Side-chain recognition in a nanobody designed against dihydrofolate reductase

The target is dihydrofolate reductase from Bacilli: MTGKISLSLVQSLDGYVADRNYATEFAEGYPGPNLKDVYSQENPFDMFKFYQETTIIVMGARTYRQGYAQGFPKQDIYVVTDQDPANQGRIHFVKARRIVKLMLAKKKQGHQIYILGGAMTANLFIKEQAIDRYMIATVPYILGTGRRLFYPQAQQIPLQLDQVDVMGGMTLQIYSPRP

The starting nanobody, numbered sequentially along its chain, is: QVQLVESGGGLVQAGGSLRLSCAASGRTDRISAMGWFRQAQGKEREFVATISVKSGTTYYTNSVKGRFTISRDDATNTVYLQMNSLKPEDTAIYYCAAWYLRYYAGGMFGVMEVYWGQGTQVTVSS

Folding the sequences together gives this model.
């Protein structure tokens, strides 16, 4: 059974990724722990189950240096870097030009693969149209400037909407490639 | 910034029952799952049970299937572990756990963090 390559990223309403300092405000969403969803969801997306099923995490070098591999203690970690450090057990270092082909091979082996980010790493997969599931959260901010989630593409990438959830003042949109 | 408070531990005879509770407070809006681990003296902390907040799907370690039931009250952010047919090997400190979904680096990615309670002792006498 073949696996999936999933991308999960968060953007402002106007399509920007916030900087590092914004992570604290973003983690809170609306102020306060009692934020209500604005509609009922019959079959909400189960993020915990998604994490439990994930076997491989892909992240950029900056993300790795910030220590975020610690959030994934059971998964194999693939760090995208053009440097060549020695692998460290479950942590593997792979050059940007090789990562997409390698992950497509792991997908064929049945691995469930989560592209953690950042935006540069995610766009390596986007430009090759290698993402099976886009899990995009939109937060209630208009940033006005910043980094884009999606880099310019040579061609349109057609998607289909699979699910929309509301959670903690955000929307979560799940898309897959159009058949 | 999640606090977890366990209760319901104690001393019970083999074959008896206990019900553990764990109330979550603070920033509970990003809790994806809650559950229980246990640690017997001289052993590593081991998984017991979890319940997904969104779907209600439950998971159990094999040694407790059919004897333990995890449930959750969404209104109070409280998880329960009903422990039936208790055995002396169930003796341990039971820790509540919450899986918190945190977004970092300006929201570029999510990471699952685990928050722990202080633990409650369960002792099953033979």
């Amino acid at each position: 059974m073949t696996g999936k390559i999933s991308l999960s990223l968060v953007q402002s309403l106007d399509g920007y990724v916030a900087d590092r300092n914004y992570a604290t405000e973003f983690a809170e969403g609306y102020p306060g722990p009692n934020l209500k969803d604005v509609y009922s969801q019959e079959n909400p997306f189960d993020m915990f189950k998604f994490y439990q099923e994930t076997t491989i995490i892909v992240m950029g070098a900056r993300t790795y240096r910030q220590g975020y591999a610690q959030g994934f203690p059971k998964q194999d970690i693939y760090v995208v870097t053009d440097q060549d450090p020695a692998n460290q057990g479950r942590i593997h270092f792979v050059k940007a030009r090789r990562i997409v082909k390698l992950m497509l091979a792991k997908k064929k082996q049945g691995h469930q693969i989560y592209i953690l980010g950042g935006a540069m790493t995610a766009n390596l997969f986007i430009k090759e149209q290698a993402i099976d599931r886009y899990m995009i959260a939109t937060v209630p901010y208009i940033l006005g400037t910043g980094r884009r989630l999606f880099y310019p593409q040579a061609q349109q990438i057609p998607l289909q909407l699979d699910q929309v959830d509301v959670m903690g003042g955000m929307t979560l949109q799940i898309y897959s490639p159009r058949p | 910034q999640v606090q977890l408070v366990e209760s319901g531990g104690g001393l019970v005879q083999a074959g008896g029952s206990l019900r553990l509770s764990c109330a979550a407070s603070g920033r509970t809006d990003r809790i994806s799952a809650m559950g229980w681990f246990r640690q017997a003296q001289g052993k590593e902390r081991e998984f017991v049970a979890t319940i997904s907040v969104k779907s209600g799907t439950t998971y159990y370690t094999n040694s407790v299937k059919g004897r333990f039931t995890i449930s959750r009250d969404d209104a109070t952010n409280t998880v329960y572990l009903q422990m039936n047919s208790l055995k002396p090997e169930d003796t341990a400190i039971y820790y509540c756990a919450a899986w918190y979904l945190r977004y970092y680096a300006g929201g570029m990615f999510g990471v699952m963090e685990v928050y722990w309670g202080q633990g409650t002792q369960v002792t099953v006498s033979s």

All structures are computed, and every statement about binding rests on those predictions rather than on measurement.

In the presence of Met108→Leu, in the binder's CDR3, predicted binding appears unaffected. Methionine lies against target Gly118, whereas leucine rests on Tyr68, Leu116 and Gly117, and a few contacts elsewhere lapse. One hydrophobic side chain seems able to replace the other. The starting design remains the parent, the best design so far, on which each mutant is built.

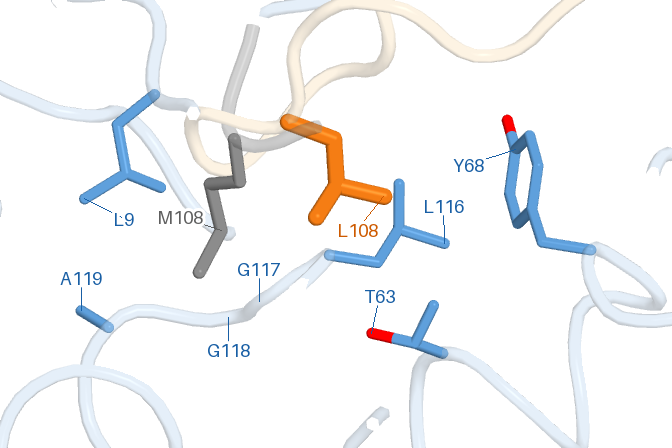
Met108→Leu near target Tyr68, Leu116 and Gly118, with the old side chain gray, the new one orange and target residues blue. Only one of the repeated predictions is pictured each time, with dashes for its possible hydrogen bonds; the description keeps to bonds found in a majority of the models.

The combination of Tyr59→Met in CDR2 with Gly106→Ala and Gly110→Glu in CDR3 brings a predicted loss of binding. No reliable pose emerges. In the parent, binder Tyr59 and Gly106 only graze the target, but the Gly110 backbone hydrogen-bonds to target Tyr51 and Tyr114. A charged side chain may fit poorly there, although the three effects cannot be separated.

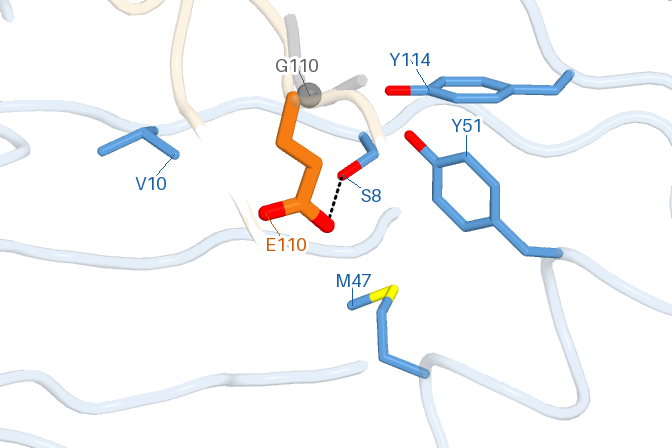
Gly110→Glu beside target Met47, Tyr51 and Tyr114.

Consider Ser52→Lys in CDR2, which greatly weakens modelled binding. The serine donates a hydrogen bond to target Asp46, and the mutant has no dependable pose. Lysine could in principle pair with aspartate, but it is probably too long for a place that serine already reaches.

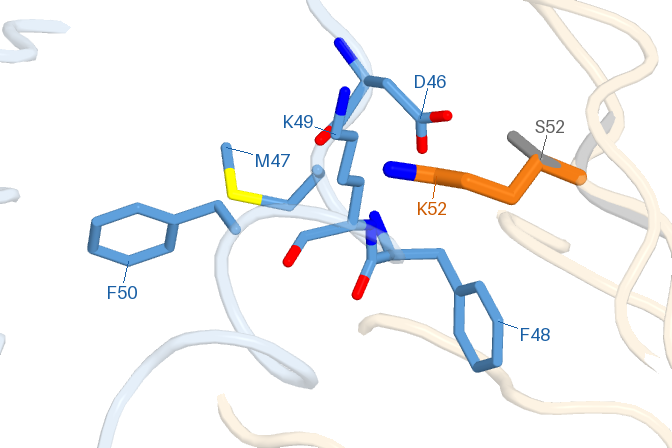
Ser52→Lys near target Asp46 and Phe48, with the mutant laid onto the parent's pose.

Introducing Phe109→Leu in CDR3 is expected to lower binding. Phenylalanine only brushes target Ser8, Leu9 and Leu116, while leucine packs against Ser8, Val10, Met47 and Met135. Binder Arg27 loses its hydrogen bond to the backbone of target Glu28, but the closer local packing leaves the decline largely unexplained.

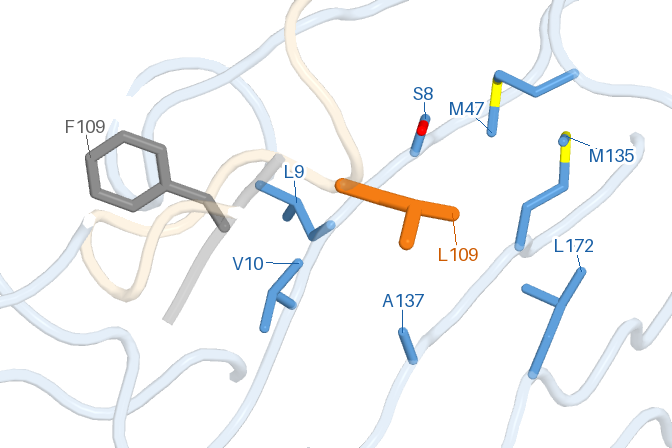
Phe109→Leu among target Ser8, Val10, Met47 and Met135, with the parent laid onto the new pose.

With Gly26→Leu introduced in CDR1, predicted affinity holds steady. Neither residue makes lasting contact with the target, so the added hydrophobic surface has no evident partner.

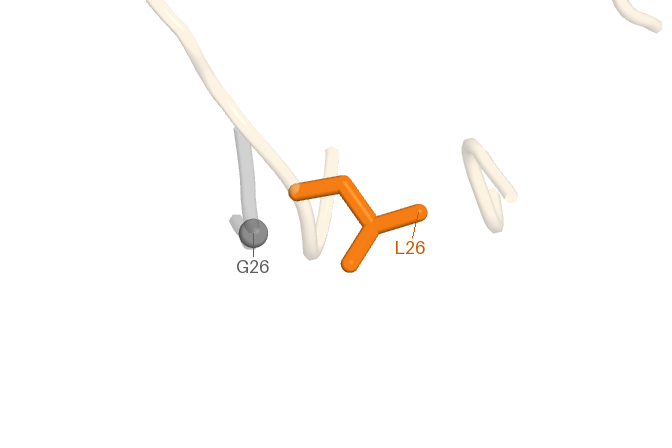
Gly26→Leu, with no target residue close enough to be drawn.

In the presence of Gly106→Val, computed binding appears unchanged. Glycine skims target Val17 and Ala18, whereas valine packs against Tyr68. The neighboring binder Gly107, however, loses its backbone hydrogen bond to target Val10, and the two changes may cancel. The parent is kept.

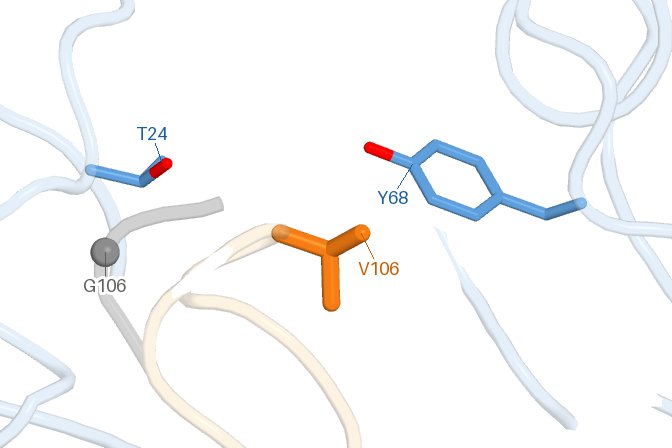
Gly106→Val near target Thr24 and Tyr68, with the parent laid onto the new pose.

Together, Ser55→Ala and Tyr59→Glu in CDR2 and Gly110→Glu in CDR3 produce a predicted loss. The pose is uncertain. Alanine lacks the hydroxyl with which binder Ser55 bonds to target Asp46, and glutamate again occupies a position held by backbone hydrogen bonds. Two weakened mutants now share Gly110→Glu, which makes it suspect without isolating its effect.

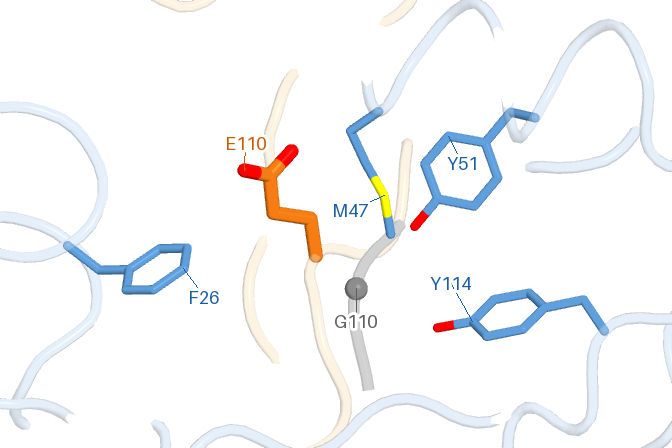
Gly110→Glu near target Phe26, Met47, Tyr51 and Tyr114.

Consider Ala105→Pro in CDR3, which worsens predicted binding. The alanine makes only glancing contact with target Ala23 and Tyr68, yet the mutant finds no convincing pose. Proline restricts the backbone and removes an amide hydrogen, so the cost may lie in the shape of the loop.

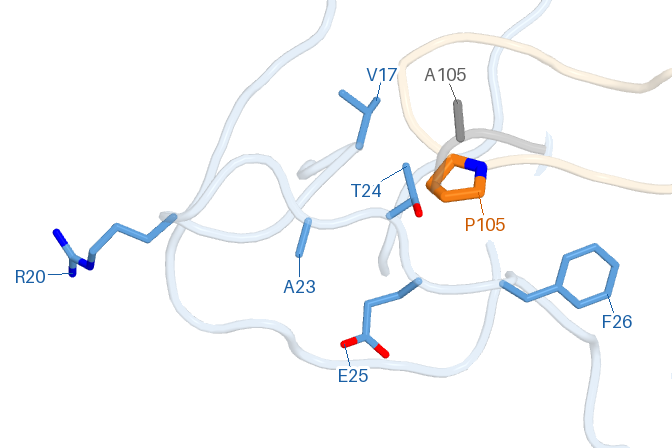
Ala105→Pro near target Ala23, Thr24 and Glu25.

Introducing Trp99→Phe in CDR3 is expected to raise binding greatly. Tryptophan packs against target Phe48, whereas phenylalanine meets Pro73, and the nanobody shifts. Its framework now engages a target loop, with Phe37 on Pro73 and Lys74, and Phe47 on Lys74. Hydrogen bonds from binder Arg27 to target Glu28 and from binder Ser52 to target Asp46 are given up, as is the packing of binder Ser32 on target Phe48. The smaller ring apparently permits a seating whose aromatic packing outweighs these losses. This mutant becomes the parent.

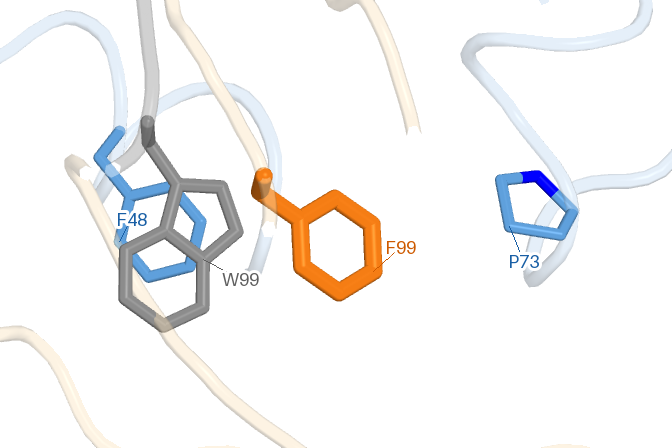
Trp99→Phe with target Phe48 and Pro73.

With Tyr59→Arg, Phe99→Trp and Phe109→Tyr introduced, predicted affinity falls sharply. The binder adopts a different pose, in which Arg59 meets target Pro73 instead of Gln52, and Trp99 leaves Pro73 for Gly67, Gln70 and Gly71. In the new parent, binder Phe109 sits deep among target Val10, Met47, Ala137, Met167 and Leu172, with backbone hydrogen bonds to Ser8 and Tyr114. Tyrosine loses both bonds and much of that packing. Its hydroxyl may suit the nonpolar pocket poorly, but reversing the favorable mutation at 99 could itself explain the fall.

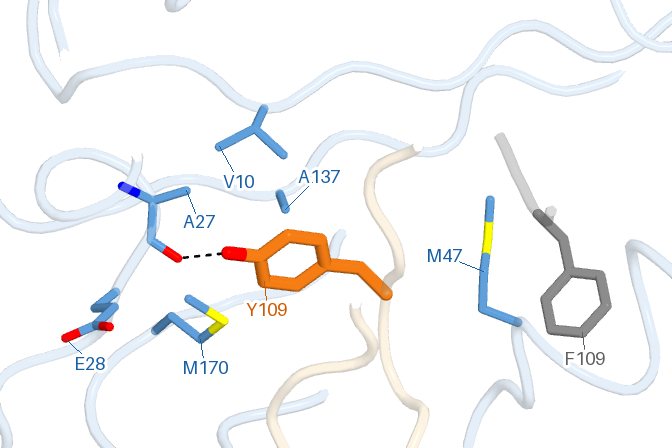
Phe109→Tyr near target Val10, Ala27 and Ala137, with the parent laid onto the new pose.

In the presence of Tyr104→Asp in CDR3, modelled binding appears diminished. Tyrosine covers target Val10, Ala18, Tyr22, Ala27 and Val139. Aspartate leaves this patch to hydrogen-bond with Tyr68, and binder Gly110 loses its bond to target Tyr114. The new polar contact seems a poor exchange for broad hydrophobic packing.

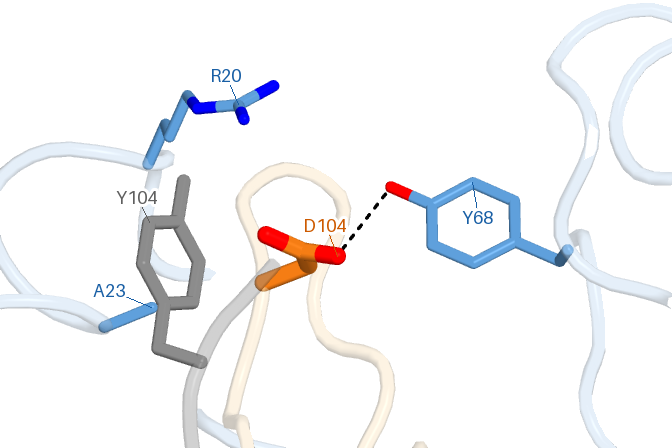
Tyr104→Asp near target Arg20, Ala23 and Tyr68, with the parent laid onto the new pose.

For Arg102→Leu in CDR3, the predicted consequence is a large loss. Arginine makes only slight contact with target Ala27 and Glu28, and leucine makes none that persists. Binder Tyr103 gains a contact with target Phe26, while binder Gly110 again loses its bond to target Tyr114. These changes hardly explain so large an effect; arginine may support the loop's conformation or offer a favorable charge near Glu28.

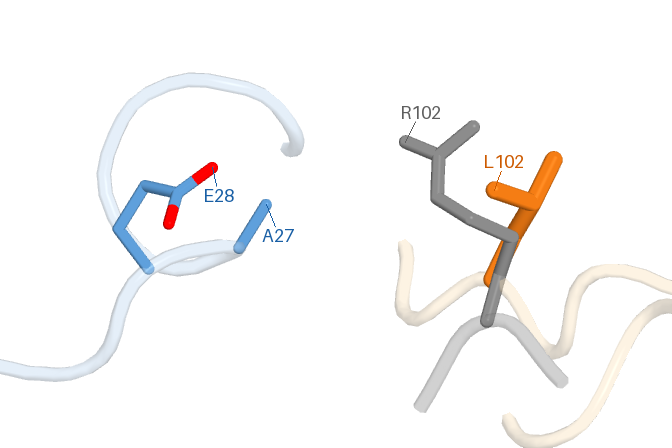
Arg102→Leu beside target Ala27 and Glu28.

Consider Ala33→Gly in CDR1 with Tyr104→Val and Ala105→Thr in CDR3, a set that improves predicted binding. Valine keeps the contacts with target Val10 and Ala27, and trades Ala18, Tyr22 and Val139 for Tyr30 and Met170. Unlike aspartate, it preserves the nonpolar character of the position. Binder Thr105 only grazes target Glu28 and Tyr68. Binder Gly33 touches target Phe48 less than alanine does, but the adjacent Ser32 regains that ring, and binder Tyr103 gains target Pro31. No single mutation can take the credit, and all three pass into the new parent.

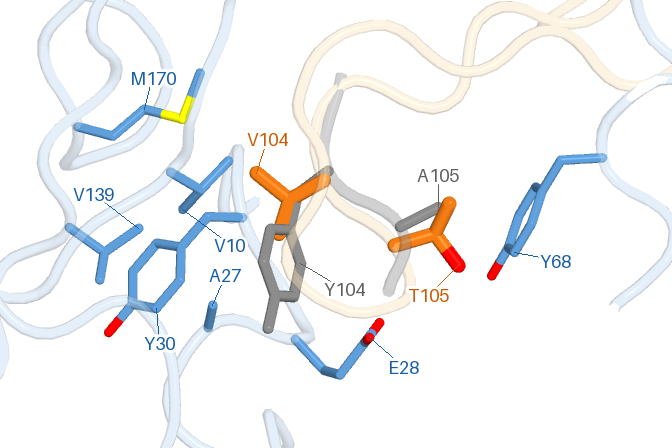
Tyr104→Val and Ala105→Thr near target Val10, Ala27, Tyr30 and Met170.

Introducing Met108→Leu into this parent is expected to leave binding intact. Leucine retains target Tyr68 and Leu116 but lets go of Thr63. Binder Tyr59 gains target Lys49, while binder Tyr103 and Val104 lose target Pro31 and Tyr30, respectively. The position again tolerates either side chain, and methionine stays.

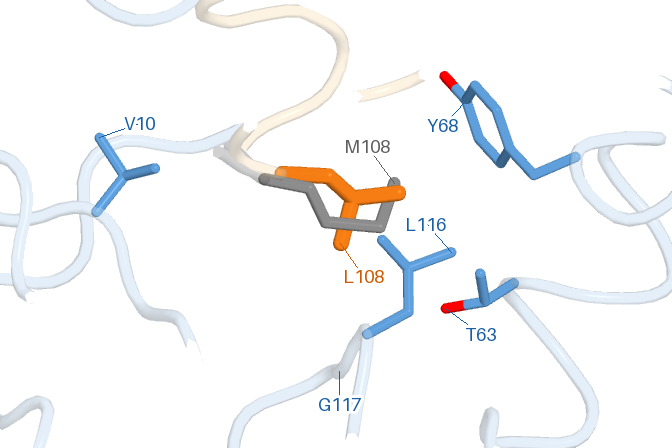
Met108→Leu near target Thr63, Tyr68 and Leu116.

With Ser32→Gln and Gly33→Arg introduced in CDR1 and Tyr59→Asp in CDR2, computed affinity drops steeply. Arginine forms a salt bridge with target Asp46 and packs on Phe48, but glutamine loosens the hold that serine has on that ring, and aspartate abandons target Gln52. The pose shifts, adding a salt bridge from binder Lys54 to target Asp165 while pulling framework Phe37 and Phe47 off the target's Pro73–Lys74 loop. Whichever mutation drives the movement, the new ion pairs do not appear to repay the lost packing.

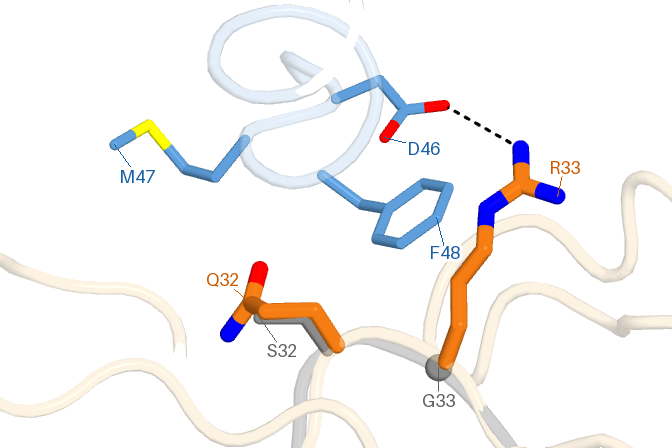
Ser32→Gln and Gly33→Arg near target Asp46, Met47 and Phe48, with the parent laid onto the new pose.

In the presence of Tyr103→Pro in CDR3, predicted binding appears reduced. Tyrosine rests against target Pro31, Met167 and Met170, whereas proline holds no steady contact, and binder Val104 also loses target Tyr30. Proline probably lacks the reach of the aromatic ring and may distort the loop as well.

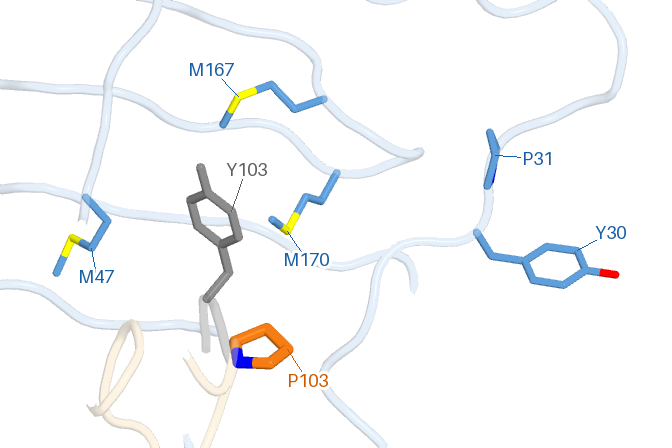
Tyr103→Pro near target Pro31, Met167 and Met170.

Combining Ser52→Asn in CDR2 with Phe109→His and Val114→Ile in CDR3 gives a predicted loss. Asparagine keeps target Phe48 and adds a hydrogen bond to Asp46, and isoleucine covers target Gly71 and Pro73 just as valine does. Histidine, however, retains only Ala137 from the pocket around phenylalanine, and of the backbone bonds to target Ser8 and Tyr114 only the latter survives. The pose shifts, gaining polar contacts at target Glu28 and Gln52 but separating binder Phe99, Tyr103 and Val104 from target Pro73, Pro31 and Ala27, respectively. The smaller, more polar ring is a plausible cause, though it is not tested alone.

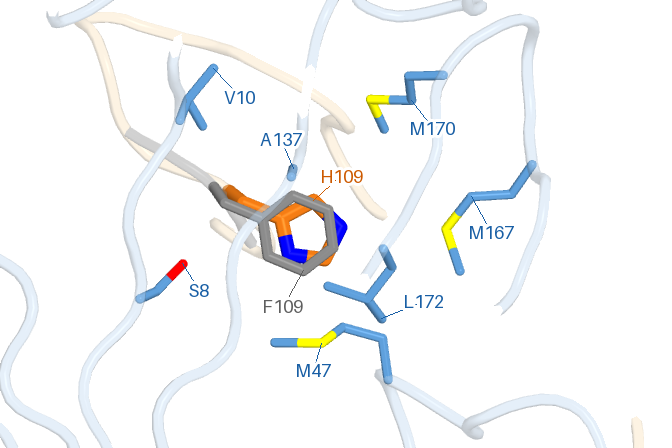
Phe109→His among target Ser8, Val10, Met47, Ala137 and Leu172.

The best design carries Ala33→Gly, Trp99→Phe, Tyr104→Val and Ala105→Thr. It has a confidently modelled interface and is predicted to bind far better than the starting nanobody: QVQLVESGGGLVQAGGSLRLSCAASGRTDRISGMGWFRQAQGKEREFVATISVKSGTTYYTNSVKGRFTISRDDATNTVYLQMNSLKPEDTAIYYCAAFYLRYVTGGMFGVMEVYWGQGTQVTVSS

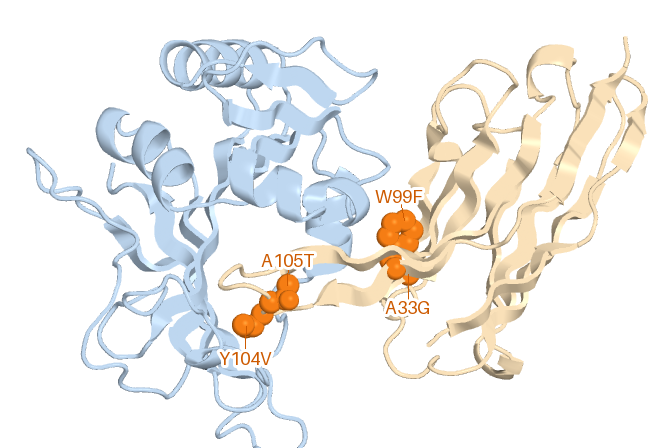
The final complex, with the target pale blue, the binder pale orange and the side chains that differ from the start as orange spheres.

For this target, the predictions favor a largely hydrophobic CDR3 secured by backbone hydrogen bonds. Binder Phe109 fills the pocket formed by the target's strands and Met47, and every mutant that replaces it fares worse. Its backbone bonds to target Ser8 and Tyr114, and that of binder Gly110 to target Tyr51. Phenylalanine is preferred to tryptophan at binder position 99, where it joins framework Phe37 and Phe47 against the target's Pro73–Lys74 loop. Tyrosine at 103 and a nonpolar residue such as valine at 104 cover the surface around target Pro31 and Met170, while 108 accepts methionine or leucine. Arg102 is worth keeping despite its sparse contacts, and small residues at 32, 33 and 52 accompany the best fit around target Phe48.

The predictions disfavor proline at binder positions 103 and 105, aspartate at 104 and lysine at 52, and, less certainly, glutamate at 110 and polar rings at 109. Added salt bridges and hydrogen bonds bring no predicted gain in the mutants that surrender hydrophobic packing for them.